Nanobody substitutions against a phage gp6-like head-tail connector protein

The surface that the nanobody covered on the phage gp6-like head-tail connector protein was mostly helical, with acidic side chains lying among leucines and tyrosines and a loop adjoining them. Every structure and outcome described here reflects a computed view of the interface, and none was measured in a laboratory.

Target sequence: MELEILQDLKNYFGDDYEEEQESTLLFCIKRSIKSFKNKRNYPSAYPQIMIEKDMDKYYSCLLDLSLYWAIKQGYEFQGSHSENSTNRSWESESEIYSLHNVIPIARIL

Starting nanobody sequence: QLQLVESGGGLVQAGGSMRLSCAASRNIPFPSMGWHRQAPGKQRELVAKIFIGLINYADSVKGRFTISRDNTKNTVYLQMNSLKVEDTAVYYCAARERGYSPLYWGQGTQVTVSS

In the starting model, the binder's CDR2 residues F51, I52 and L54 covered a patch that included target Y12, L63 and L67, while CDR3 reached target E4, D8, N11, D56 and Y59. Binder P31 in CDR1 and a few framework residues made further contacts. Each mutant was built on the running best and compared with it, beginning with this design.

The F51Y substitution in CDR2 was predicted to be inconsequential. The phenylalanine had rested against target D8, Y12 and L63. Tyrosine kept the Y12 contact and hydrogen-bonded to the backbone of D8, but it no longer packed against L63, and binder L46 lost contact with target E83. The new bond may have roughly offset the lost packing, and F51 was retained.

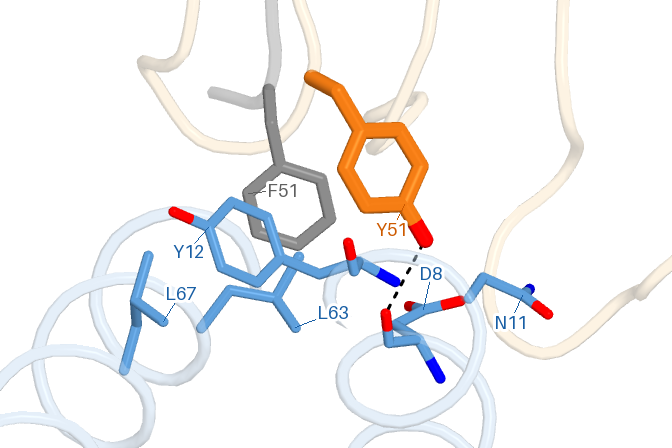
F51Y beside target D8, N11, Y12, L63 and L67, with the old side chain in gray, the new one in orange and target residues in blue. Here and below, any dashes link polar atoms that lie close in one sampled model; the text follows the consensus of the predictions, so the two can differ.

With I52P, also in CDR2, the expected result was a loss of binding. Isoleucine had lain against target S60, L63 and D64, whereas the proline mutant could not be placed reliably on the target. Proline restricts the backbone and lacks an amide hydrogen, so it may have distorted the loop.

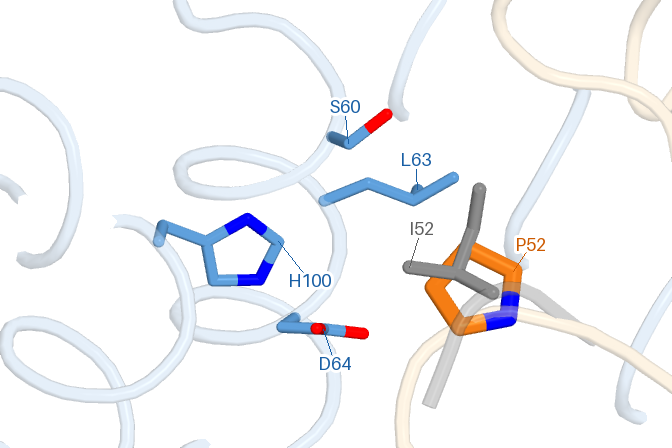
I52P laid onto the earlier design's pose, near target S60, L63 and D64.

The CDR3 mutant G99R was modelled as associating less readily than the running best. The glycine backbone had hydrogen-bonded to target D8, and no dependable binding mode emerged with arginine. Although a positive charge might seem suited to this acidic helix, a backbone lying so close to it probably left little room for a side chain.

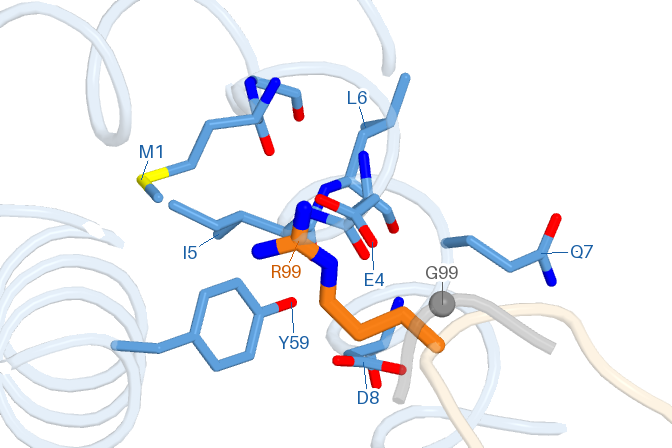
G99R superimposed on the earlier pose, with target residues including E4, Q7, D8 and Y59.

L54R in CDR2 gave what was predicted to be a poorer binder. Leucine had contacted target Y12, L67 and R88, but the mutant's position was uncertain. Arginine would have brought a charge into largely nonpolar surroundings and close to the like charge of target R88, either of which could have been unfavorable.

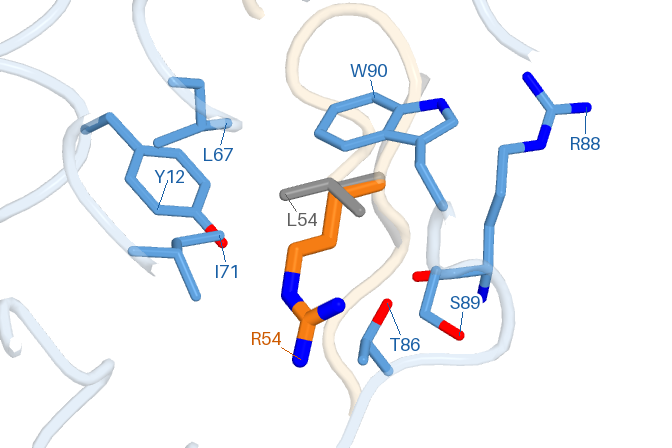
L54R laid onto the earlier pose, among target Y12, L67, R88 and W90.

The more conservative L54V was also computed to be detrimental, and it yielded no trustworthy arrangement of the complex. Valine is hydrophobic, but it is shorter than leucine and branches nearer the backbone. It may have been unable to span the space between target Y12, L67 and R88.

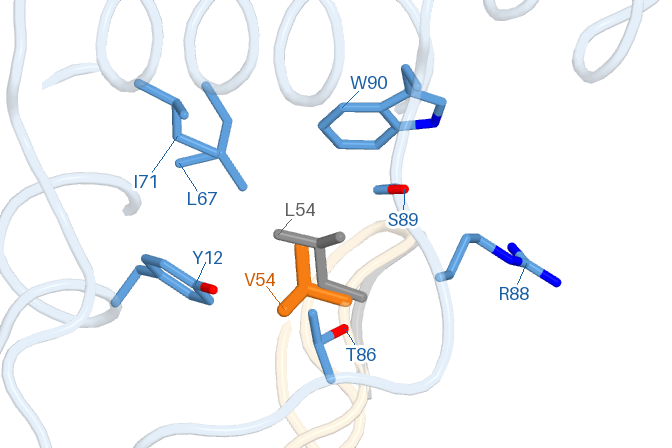
L54V superimposed on the earlier pose, among target Y12, L67, R88 and W90.

Giving the binder R98K in CDR3 led to a predicted loss of binding. Arginine had formed salt bridges with target E4 and D56 while lying against Y59; the lysine mutant had no well-defined placement. Since the charge was unchanged, the difference plausibly lay in arginine's broad, flat guanidinium group, which can engage two carboxylates more easily than a single amine can.

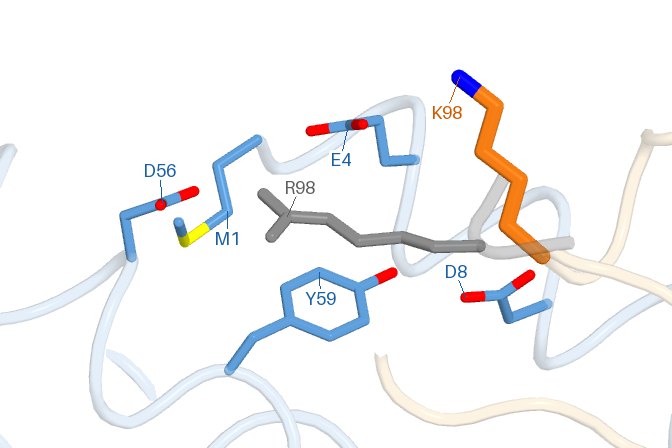
R98K laid onto the earlier pose, near target E4, D8, D56 and Y59.

The R96S mutant was expected to bind less readily than the running best. This CDR3 arginine had packed against target N11, and with serine the docking became uncertain. Serine may have been too short to reach N11, although that modest contact does not fully explain the result.

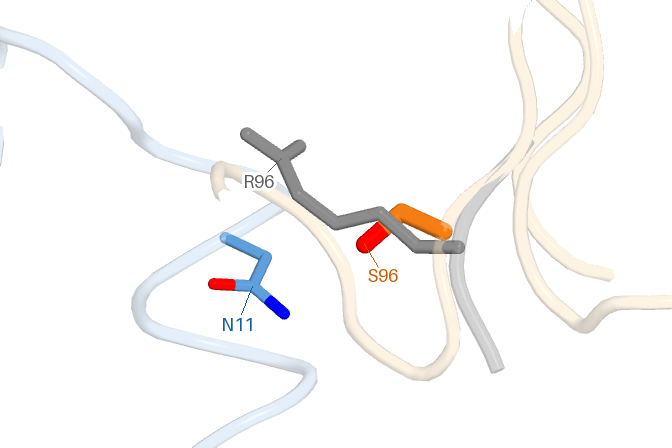
R96S superimposed on the earlier pose, beside target N11.

L54S likewise made a poorer binder in the prediction, with no reliable pose to examine. A small polar side chain could hardly have replaced leucine's packing against target Y12, L67 and R88. Taken with the arginine and valine mutants, this suggested that the position needed both leucine's nonpolar character and its reach.

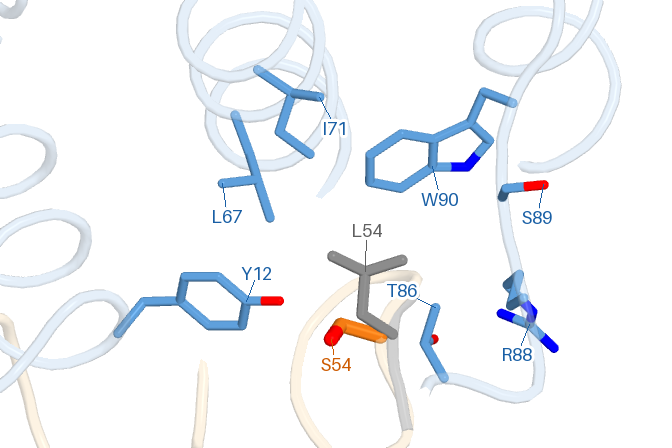
L54S laid onto the earlier pose, among target Y12, L67, R88 and W90.

The computed verdict on G99K was that it was detrimental. As with arginine at this position, the complex could not be modelled with confidence, so the fate of the backbone bond to target D8 was unknown. Both results fitted a need for glycine's small size or backbone freedom, although only long, positive replacements were tried.

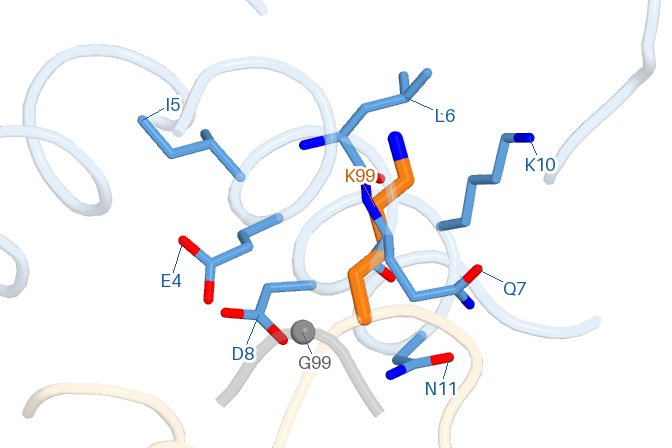
G99K superimposed on the earlier pose, near target E4, Q7, D8 and N11.

When CDR2 took on G53S, the predicted result was an improvement in binding. Glycine had bonded through its backbone to target D64 and R88, whereas serine used its side chain to hydrogen-bond to D64 and W90. A hydroxyl can both donate and accept hydrogen bonds, which probably suited these two partners.

Other contacts shifted as well. The backbone bond to target N11 passed from binder Y100 to G99, Y100 settled against target Q7, and binder K62 bonded to the backbone of target N84. Binder P31 and L46 lost their packing against target D8 and E83, respectively. The G53S mutant became the running best.

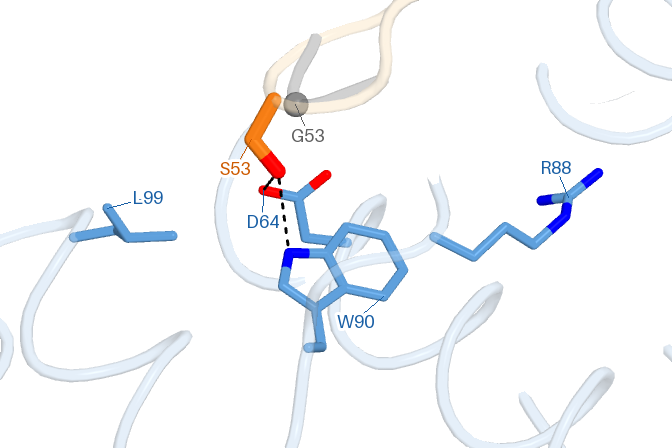
G53S with target D64, R88, W90 and L99.

Adding Y100H in CDR3 gave a mutant modelled as associating more readily than the running best. Tyrosine had leaned on target Q7; the histidine residue instead made a backbone hydrogen bond to target N11, taking over that role from binder G99. Binder P31 regained target D8, and binder K62 lost its bond to target N84. Because the new bond involved the backbone, the smaller ring may have helped by letting the loop sit differently. Y100H was carried forward with G53S.

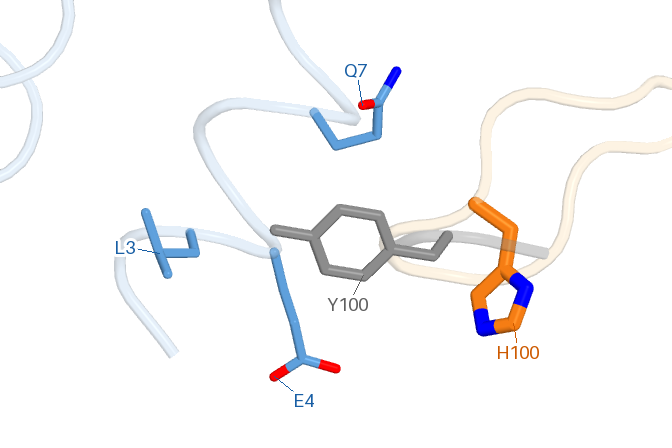
Y100H beside target L3, E4 and Q7.

S101L, at the next CDR3 position, was predicted to make a poorer binder than the running best. Serine and leucine alike only grazed target Q7 and N11, so the contacts did not explain the difference.

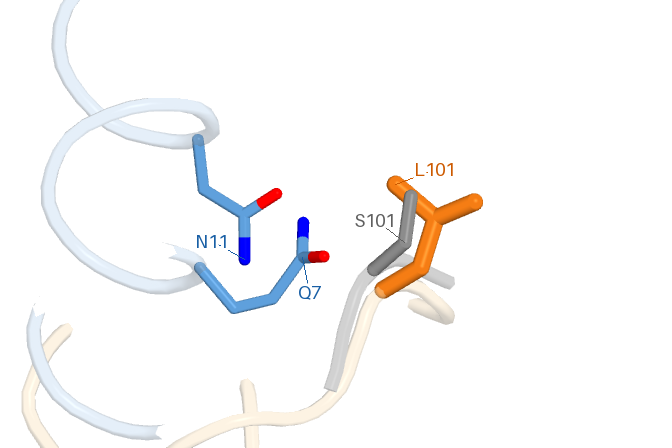
S101L beside target Q7 and N11.

The I52A substitution was computed to be beneficial. Alanine kept the packing against target S60 and L63 but gave up isoleucine's contact with D64. The neighboring binder S53 gained a backbone bond to D64 while losing its bond to target W90, and binder K49 formed a salt bridge with target E83. Binder P31 and F51 lost contact with target L63 and L67, respectively. Less bulk may have allowed CDR2 to approach its polar partners more favorably. The running best became I52A+G53S+Y100H.

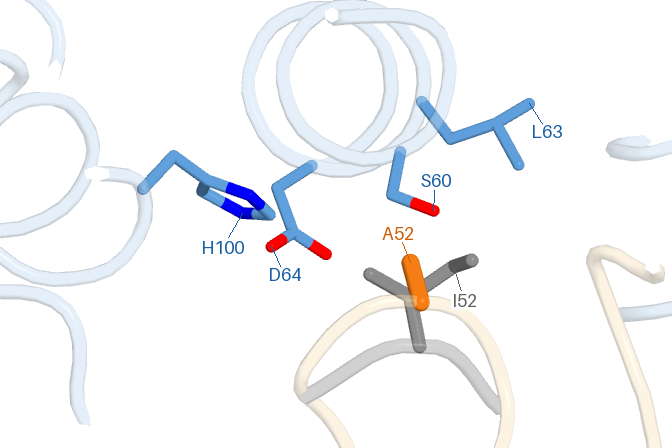
I52A with target S60, L63, D64 and the target's own H100.

Restoring glycine through S53G brought a predicted loss of binding. The backbone bond to target D64 survived, but the side-chain bond to the same residue disappeared. This supported the inference that the serine hydroxyl was useful even without a bond to target W90, and S53 was kept.

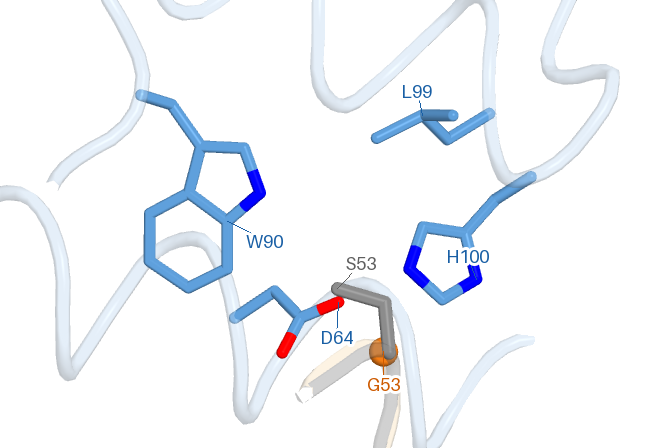
S53G with target D64, W90, L99 and H100.

The S101N mutant was expected to associate about as readily as the running best. Like serine, asparagine made only glancing contact with target Q7 and N11. Set beside the leucine result, this hinted that polar residues were better tolerated at this edge of the interface. Serine stayed in place.

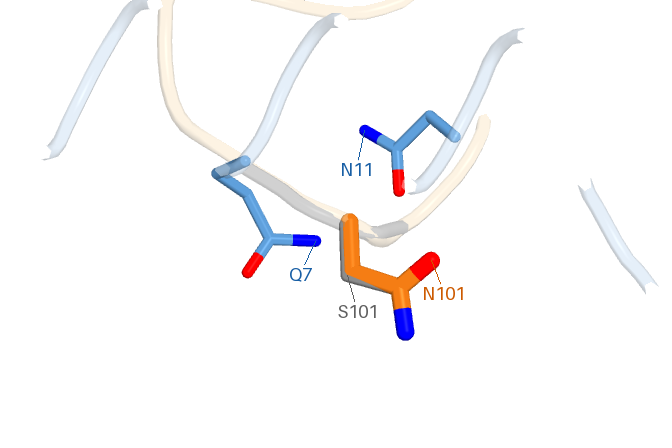
S101N beside target Q7 and N11.

A52D produced a poorer binder in the model. Aspartate kept alanine's contacts with target S60 and L63, added packing against D64, and hydrogen-bonded to S60 and the D64 backbone. However, it also placed its negative charge close to that of D64. Binder K49 lost its salt bridge with target E83 and binder R98 its packing against target E4, while binder F51 regained target L67. Charge repulsion and the lost contacts probably outweighed the additions, and alanine was retained.

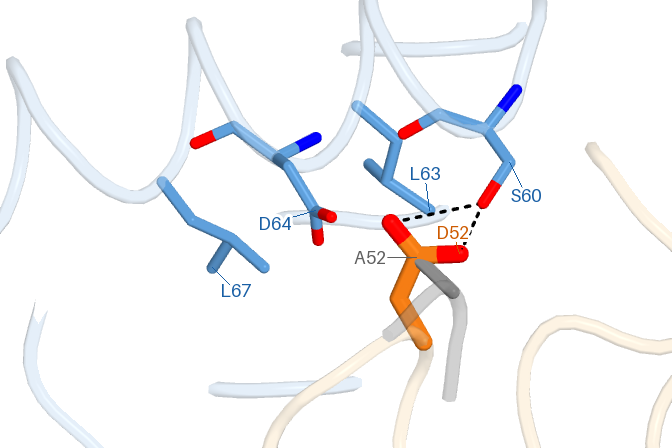
A52D with target S60, L63, D64 and L67.

The best design overall was I52A+G53S+Y100H. It was predicted to be a far better binder than the starting nanobody, although confidence in its modelled interface was only moderate.

Final sequence: QLQLVESGGGLVQAGGSMRLSCAASRNIPFPSMGWHRQAPGKQRELVAKIFASLINYADSVKGRFTISRDNTKNTVYLQMNSLKVEDTAVYYCAARERGHSPLYWGQGTQVTVSS

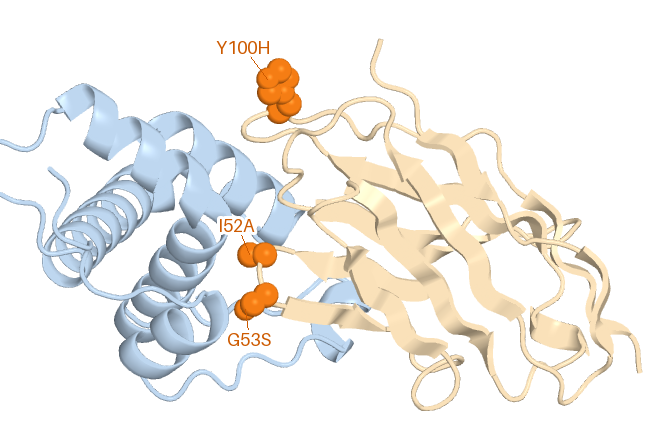
The whole final complex, with the target in pale blue, the binder in pale orange and the side chains of I52A+G53S+Y100H as orange spheres.

Against this target, the predictions favored an interface carried by CDR2 and CDR3. In CDR2, they favored an aromatic ring at 51 against target D8 and Y12, a small nonpolar residue at 52 against S60 and L63, serine at 53 to bond with D64, and leucine at 54 against Y12 and W90. In CDR3, they favored arginine at 96 beside target N11, arginine at 98 to bridge E4 and D56, and glycine at 99 and histidine at 100, whose backbones bonded to D8 and N11. They disfavored proline or aspartate at 52, loss of the hydroxyl at 53, shorter or charged residues at 54, serine at 96, lysine at 98, long positive side chains at 99 and leucine at 101.